# Nanobody changes against a bacterial PqqD family protein

Target, a PqqD family protein: MNKRYKGEEKMINMYGIVPRPCVLSETDSDGKIVLLKPKFKSAFTLKFLAPLSRHKDYKIHLDEVGSAIWKRIDGKMNTGKIAEEISREFGDNVDPVFERVGTFIQQLKYAKLIEY

Starting nanobody, numbered sequentially: DVQLVESGGGVVQPGGSLRLSCVASGYTFDFKKMGWYRQAPGKEREKVAHINISGSTNYADSAKGRFTISRDESKNTVYLQMNSLRPEDTAAYYCRADPLYINEEYWGQGTLVTVSS

The two are predicted to dock like this:
Amino acid sequence: MNKRYKGEEKMINMYGIVPRPCVLSETDSDGKIVLLKPKFKSAFTLKFLAPLSRHKDYKIHLDEVGSAIWKRIDGKMNTGKIAEEISREFGDNVDPVFERVGTFIQQLKYAKLIEY
Amino acid sequence: DVQLVESGGGVVQPGGSLRLSCVASGYTFDFKKMGWYRQAPGKEREKVAHINISGSTNYADSAKGRFTISRDESKNTVYLQMNSLRPEDTAAYYCRADPLYINEEYWGQGTLVTVSS
């Protein structure tokens, strides 16, 4: 099997992946996304440890492209379609877009920020 | 959460060599940039070397010609080969990684390099 077939299978598999968010987010003044990952998960730790901490959530600041990807993570759009739209929006600056978007989606899932 | 683990520090004599390694734990990442900083006692942390996602390298003037940054094919491990070490290279060396699409920076705990007779 040559590398063209493996690359085509990888891209086809992305069309079967429909991610949805697991965390809340907010939009900053520049229109970029900030993800809000809870620091404390249980009612006990929220009640007793959070007042002692300077941060109740870990904030994860996305850049322009990361924000554009996150806005399309809605439980409806598949990852292949997301990569197509990011390619159209940002052009050659994001190439190879399927590989990079796919890796970013996998990283978000590993960090438990999305699910699919 | 990204965790970076450095290794390879130690005590060497002037003119010696060390190879530092930094492993990003847990999963494959695309990084905008990975690299090395150092901090000697009483000094500010300073850049030593970076390697970006395309493989292009950048070195501080103090490192040029003596240090080489590289990474493995998985791109989750970065190395700093340090040759012709001098006493002024004595510092804690820290790995830094800037993930793609995220405006965050991640740091390792550091590995100590001591260059003395």

Every structure and binding effect described here was computed, not measured.

## CDR3 and the surface around target Asp63

The first mutant changed binder lysine 32 to serine, tyrosine 101 to glutamate and glutamate 104 to glutamine. The lysine had formed a salt bridge with target Asp63, and the glutamate had touched target Ile60 and His61. The tyrosine had lain against target Val65, Gly66, Ile69, Arg100 and Phe104, its backbone hydrogen-bonded to that of Asp63. Predicted affinity decreased sharply. No reliable pose emerged, possibly because a charge had entered a largely nonpolar pocket.

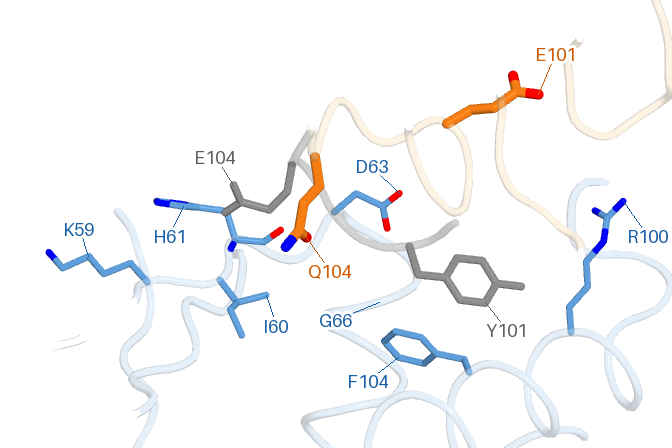
Tyrosine 101 to glutamate and glutamate 104 to glutamine on the starting pose, with old side chains gray, new ones orange and target residues, including His61 and Asp63, blue. These views use one predicted model apiece and draw its polar contacts as dashes; the text follows the consensus of the predictions, so the two can differ.

Next, binder leucine 100 went to tryptophan, tyrosine 101 to arginine and isoleucine 102 to tyrosine. Flanking the pocket residue, the leucine had touched target Arg100 and the isoleucine target Phe104. This mutant was far less likely to bind, by the model. It could not be placed reliably; crowding or buried charge may have been responsible.

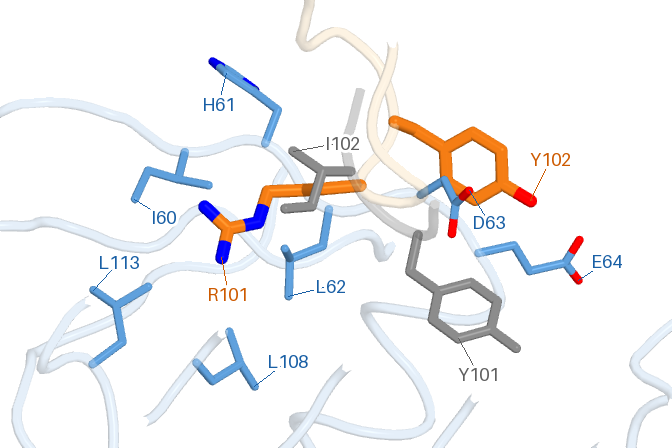
Tyrosine 101 to arginine and isoleucine 102 to tyrosine, overlaid on the starting pose near target Leu62 and Asp63.

Binder asparagine 103, which touched target His61 and Asp63, was changed to aspartate. This was predicted to be helpful, and the mutant became the incumbent, the best design so far. The aspartate kept a backbone hydrogen bond to target His61, touched Leu62 and formed a salt bridge with target Lys32, while binder Glu104 gained a hydrogen bond to His61. Adding a complementary charge without extra bulk probably helped.

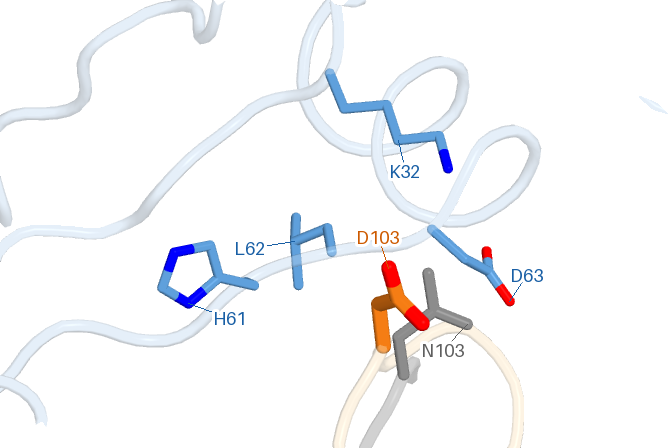
Asparagine 103 to aspartate, with target Lys32, His61, Leu62 and Asp63.

The following mutant changed binder asparagine 52 to threonine, leucine 100 to aspartate, tyrosine 101 to phenylalanine and glutamate 104 to alanine. The asparagine had lacked a lasting contact; the others had met target Arg100, the pocket and target His61, respectively. Predicted affinity increased, and all four changes were kept. In a shifted pose, binder Asp100 formed a salt bridge with target Arg100, while Phe101 preserved the pocket contacts without a hydroxyl. The threonine and alanine had no steady partners. The new charge pair was a plausible contributor, though no change was isolated.

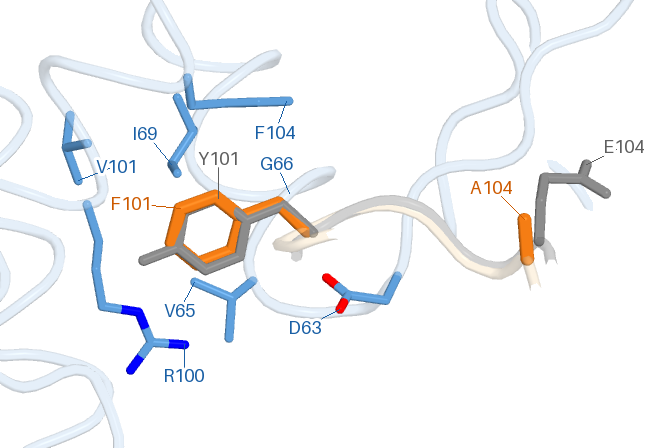
Tyrosine 101 to phenylalanine and glutamate 104 to alanine, with target Val65, Ile69 and Phe104.

## CDR1, CDR3 and the helix bearing target Gln107

Binder aspartate 30 was changed to arginine, lysine 32 to asparagine and lysine 33 to leucine. The first had rested on target Thr103, the second had paired with target Asp63, and the third had no stable contact. The combination was predicted to be harmful. The arginine still touched Thr103, but the asparagine only grazed target Arg100, suggesting a cost from the lost salt bridge.

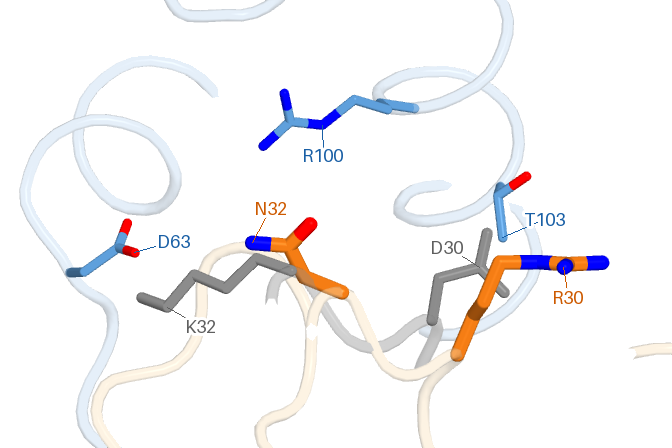
Aspartate 30 to arginine and lysine 32 to asparagine, with target Asp63, Arg100 and Thr103.

Another mutant took binder phenylalanine 29 to tyrosine, lysine 32 to leucine and isoleucine 102 to leucine. On the target, the phenylalanine had touched Phe104 and Gln107, the lysine Asp63, and the isoleucine Ile60 and Phe104. Predicted affinity fell steeply. The tyrosine retained only Gln107, binder Leu102 retained only Phe104, and the salt bridge vanished. Thinner nonpolar packing and the missing charge pair may both have mattered.

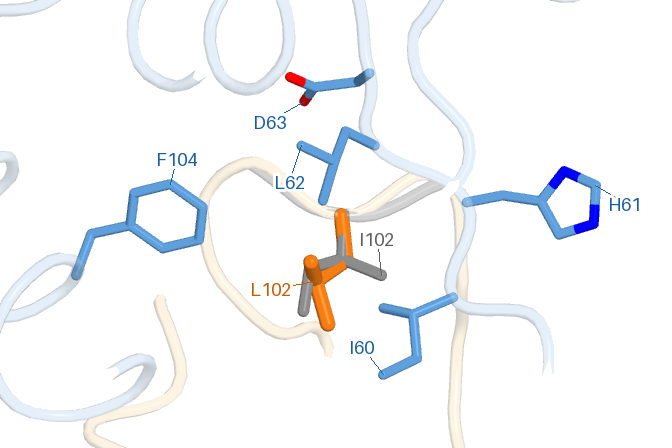
Isoleucine 102 to leucine, with target Ile60 and Phe104.

Binder tyrosine 27 then went to aspartate, threonine 28 to serine, aspartate 30 to leucine and phenylalanine 101 to isoleucine. Their target partners had been, in order, Gln107 with Tyr110, Gln107, Thr103 and the pocket. The model made binding much less likely. Binder Asp27 lost contact, and Ile101 no longer reached target Ile69 or Arg100, although Ser28 kept its backbone bond and Leu30 added contacts. Binder Phe29 also left target Phe104, and binder Asp100 neared the like-charged target Asp63. Removing two aromatic rings probably loosened the fit.

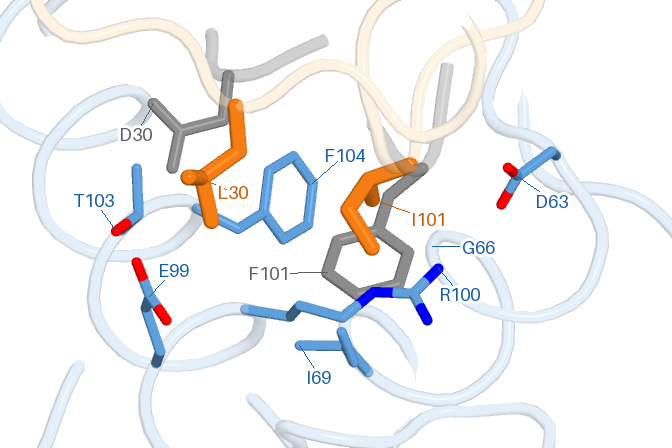
Phenylalanine 101 to isoleucine and aspartate 30 to leucine, with target Ile69, Glu99 and Phe104.

The next changes were binder tyrosine 27 to lysine, phenylalanine 101 to valine and aspartate 103 to tyrosine. These residues had met target Gln107 and Tyr110, the pocket, and target His61 and Asp63, respectively. The set was predicted to be very harmful. With no dependable pose, lost aromatic packing remained only a possible explanation.

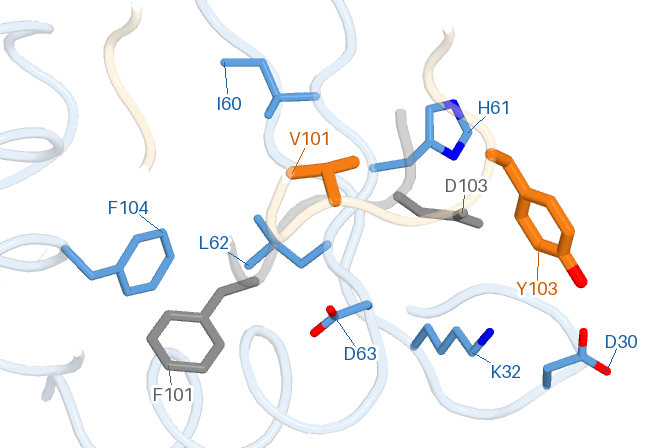
Aspartate 103 to tyrosine and phenylalanine 101 to valine, overlaid on the incumbent's pose near target Lys32, His61 and Phe104.

Binder aspartate 30, resting on target Thr103, was changed to arginine alone. This was predicted to be harmless but brought no clear gain, so the incumbent stayed. The arginine formed a salt bridge with target Glu99 and touched Arg100, while binder Phe29 lost target Phe104. The gain and loss may have cancelled.

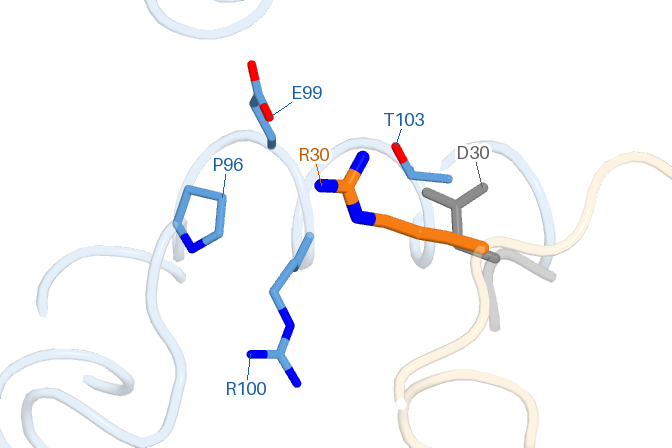
Aspartate 30 to arginine, with target Glu99, Arg100 and Thr103.

Aspartate 30 to arginine then came together with binder isoleucine 53 to leucine and aspartate 98 to leucine. The isoleucine had touched target Arg100, whereas Asp98 had no steady partner. By the model, this mutant was more likely to bind, and it became the incumbent. Its arginine paired with target Glu99, touched Thr103 and made a backbone hydrogen bond to Gln107. Neither leucine gained a contact, so their part in the improvement went unexplained.

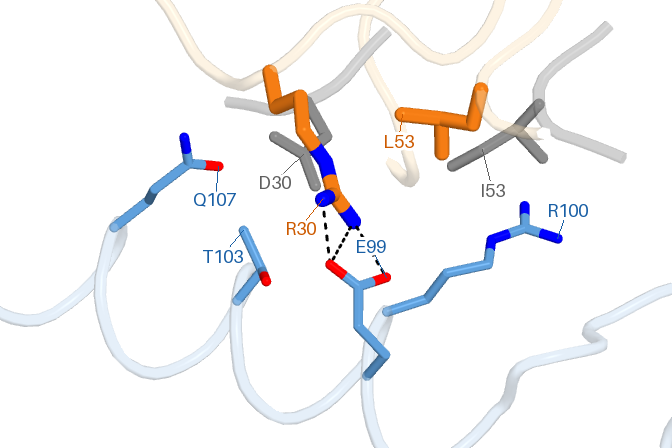
Aspartate 30 to arginine and isoleucine 53 to leucine, with target Glu99, Arg100 and Gln107.

## The pocket beside target Phe104 and its surroundings

Binder phenylalanine 101, the pocket's occupant, was changed to aspartate. A large decrease in predicted affinity followed, and no credible pose was found. A short carboxylate presumably could neither fill the space nor repay the cost of shedding its water.

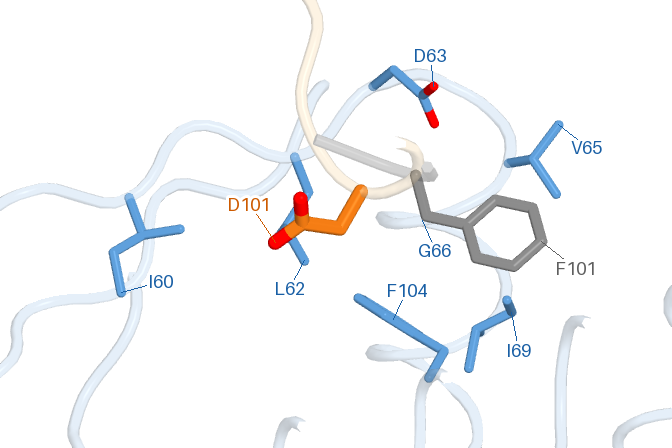
Phenylalanine 101 to aspartate, overlaid on the incumbent's pose near target Val65, Ile69 and Phe104.

Binder arginine 30, which engaged target Glu99, Thr103 and Gln107, went to asparagine. Binding became less likely in the model. Only the Thr103 contact survived. Arginine's reach and charge seemed useful in this background, although it had merely matched aspartate in the earlier one.

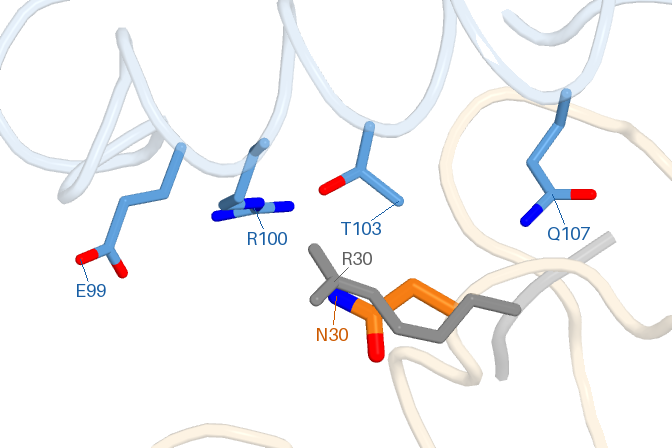
Arginine 30 to asparagine, with target Glu99, Thr103 and Gln107.

A further mutant changed binder tyrosine 27 to asparagine, aspartate 100 to valine and phenylalanine 101 to tryptophan. The tyrosine had contacted target Gln107, Tyr110 and Ala111, the aspartate target Arg100, and the phenylalanine the pocket. Predicted affinity dropped greatly. The asparagine kept only Tyr110, and the salt bridges to target Arg100 and Asp63 disappeared, along with packing by binder Phe29 and Leu53. The tryptophan reached target Val94 and Val101, but its bulk may have displaced its neighbors.

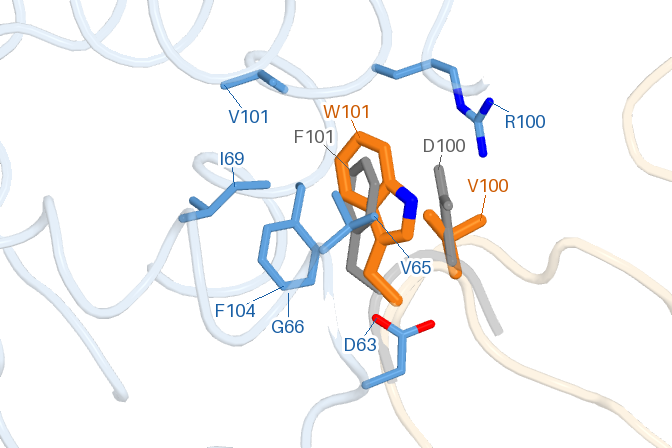
Phenylalanine 101 to tryptophan and aspartate 100 to valine, with target Asp63, Arg100 and Phe104.

Binder tyrosine 27 was changed to arginine, arginine 30 to tyrosine, aspartate 100 to glutamate and isoleucine 102 to threonine. Their target partners had included Ala111, Glu99, Arg100 and Ile60, respectively. Together the changes were predicted to be severely harmful. The glutamate preserved its salt bridge and the new tyrosine hydrogen-bonded to Glu99, but binder Arg27 held only target Tyr110, and the threonine made only glancing contacts. Binder Phe29 lost target Phe104 and Leu108, and binder Asp103 approached target Asp63. Polar contacts apparently could not offset lost packing and charge repulsion.

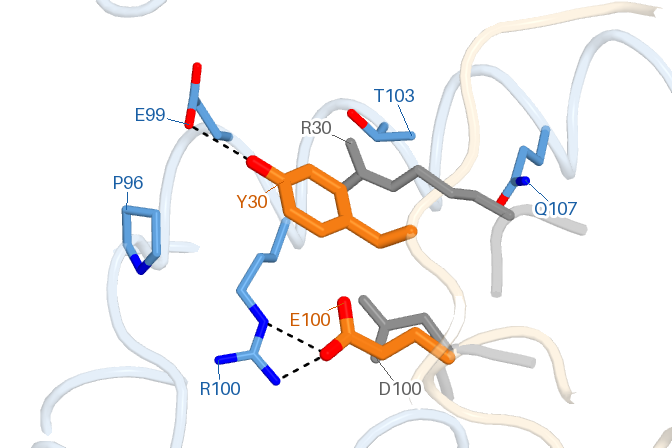
Arginine 30 to tyrosine and aspartate 100 to glutamate, with target Glu99 and Arg100.

Four binder residues without lasting target contacts were changed next: threonine 28 to proline, phenylalanine 31 to leucine, lysine 33 to glutamate and asparagine 58 to aspartate. Predicted affinity decreased. The proline's backbone bonded to target Gln107 and the others stayed unengaged, so the contacts did not explain the loss.

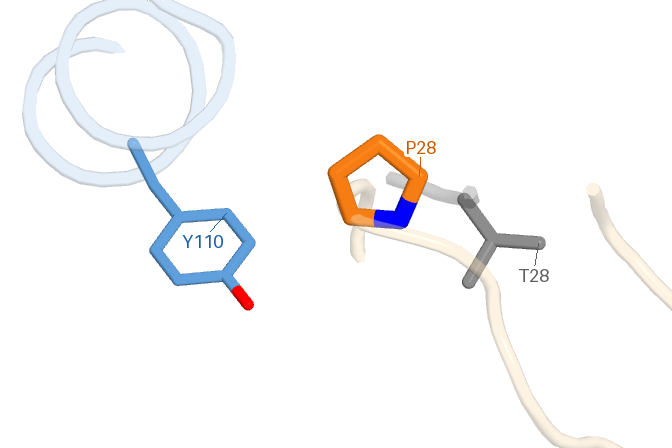
Threonine 28 to proline, with target Tyr110.

In the pocket, binder phenylalanine 101 was changed to tryptophan alone. The mutant was far less likely to bind, by the model. The larger ring again reached target Val94 and Val101 but lost Gly66, and binder Phe29 left target Phe104. Tryptophan probably overfilled the site at the expense of neighboring packing.

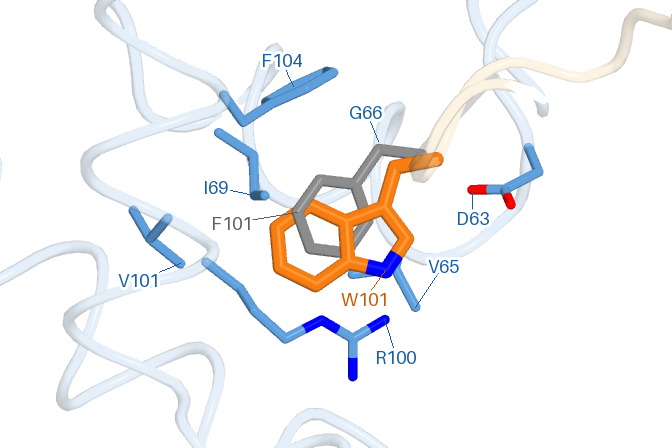
Phenylalanine 101 to tryptophan, with target Gly66, Val101 and Phe104.

Binder arginine 30 went to alanine, aspartate 100 to lysine and phenylalanine 101 to glutamate. They had engaged target Glu99, target Arg100 and the pocket, respectively. The predicted harm was large, and no trustworthy pose emerged. Likely causes included removing both salt bridges, facing an arginine with a lysine and burying an acid.

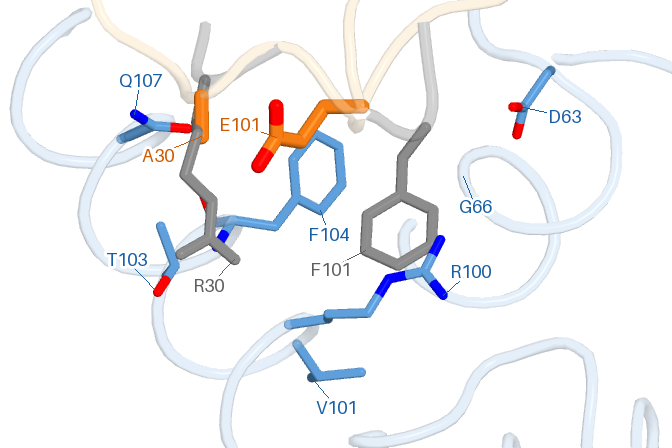
Phenylalanine 101 to glutamate and arginine 30 to alanine, overlaid on the incumbent's pose near target Arg100 and Phe104.

## The whole interface

The best design carried Arg30, Thr52, Leu53, Leu98, Asp100, Phe101, Asp103 and Ala104. Its interface was modelled confidently, and it was predicted to be far more likely to bind than the starting nanobody.

Final sequence: DVQLVESGGGVVQPGGSLRLSCVASGYTFRFKKMGWYRQAPGKEREKVAHITLSGSTNYADSAKGRFTISRDESKNTVYLQMNSLRPEDTAAYYCRALPDFIDAEYWGQGTLVTVSS

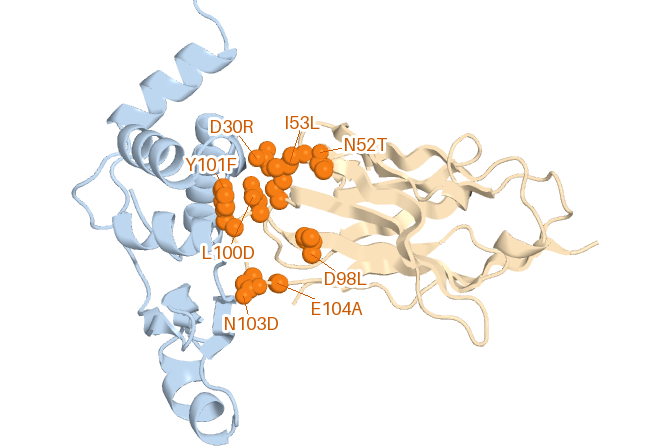
The final complex, with the target pale blue, the binder pale orange and side chains that differ from the start as orange spheres.

The predictions favored phenylalanine or tyrosine at binder position 101, filling the pocket beside target Phe104. Aspartate and tryptophan were each strongly disfavored there, as was every combination placing a charged or aliphatic residue at that position. They also favored keeping aromatic Tyr27 and Phe29 against the target helix and nonpolar Ile102 against target Ile60 and Phe104, though these were only changed in groups.

Around that core, the predictions favored complementary charges: binder Lys32 with target Asp63, binder Asp100 with target Arg100, binder Asp103 with target Lys32 (a pairing absent from some models) and, depending on background, binder Arg30 with target Glu99. They argued against crowding acids around target Asp63 and against gaining contacts at the expense of the existing nonpolar packing.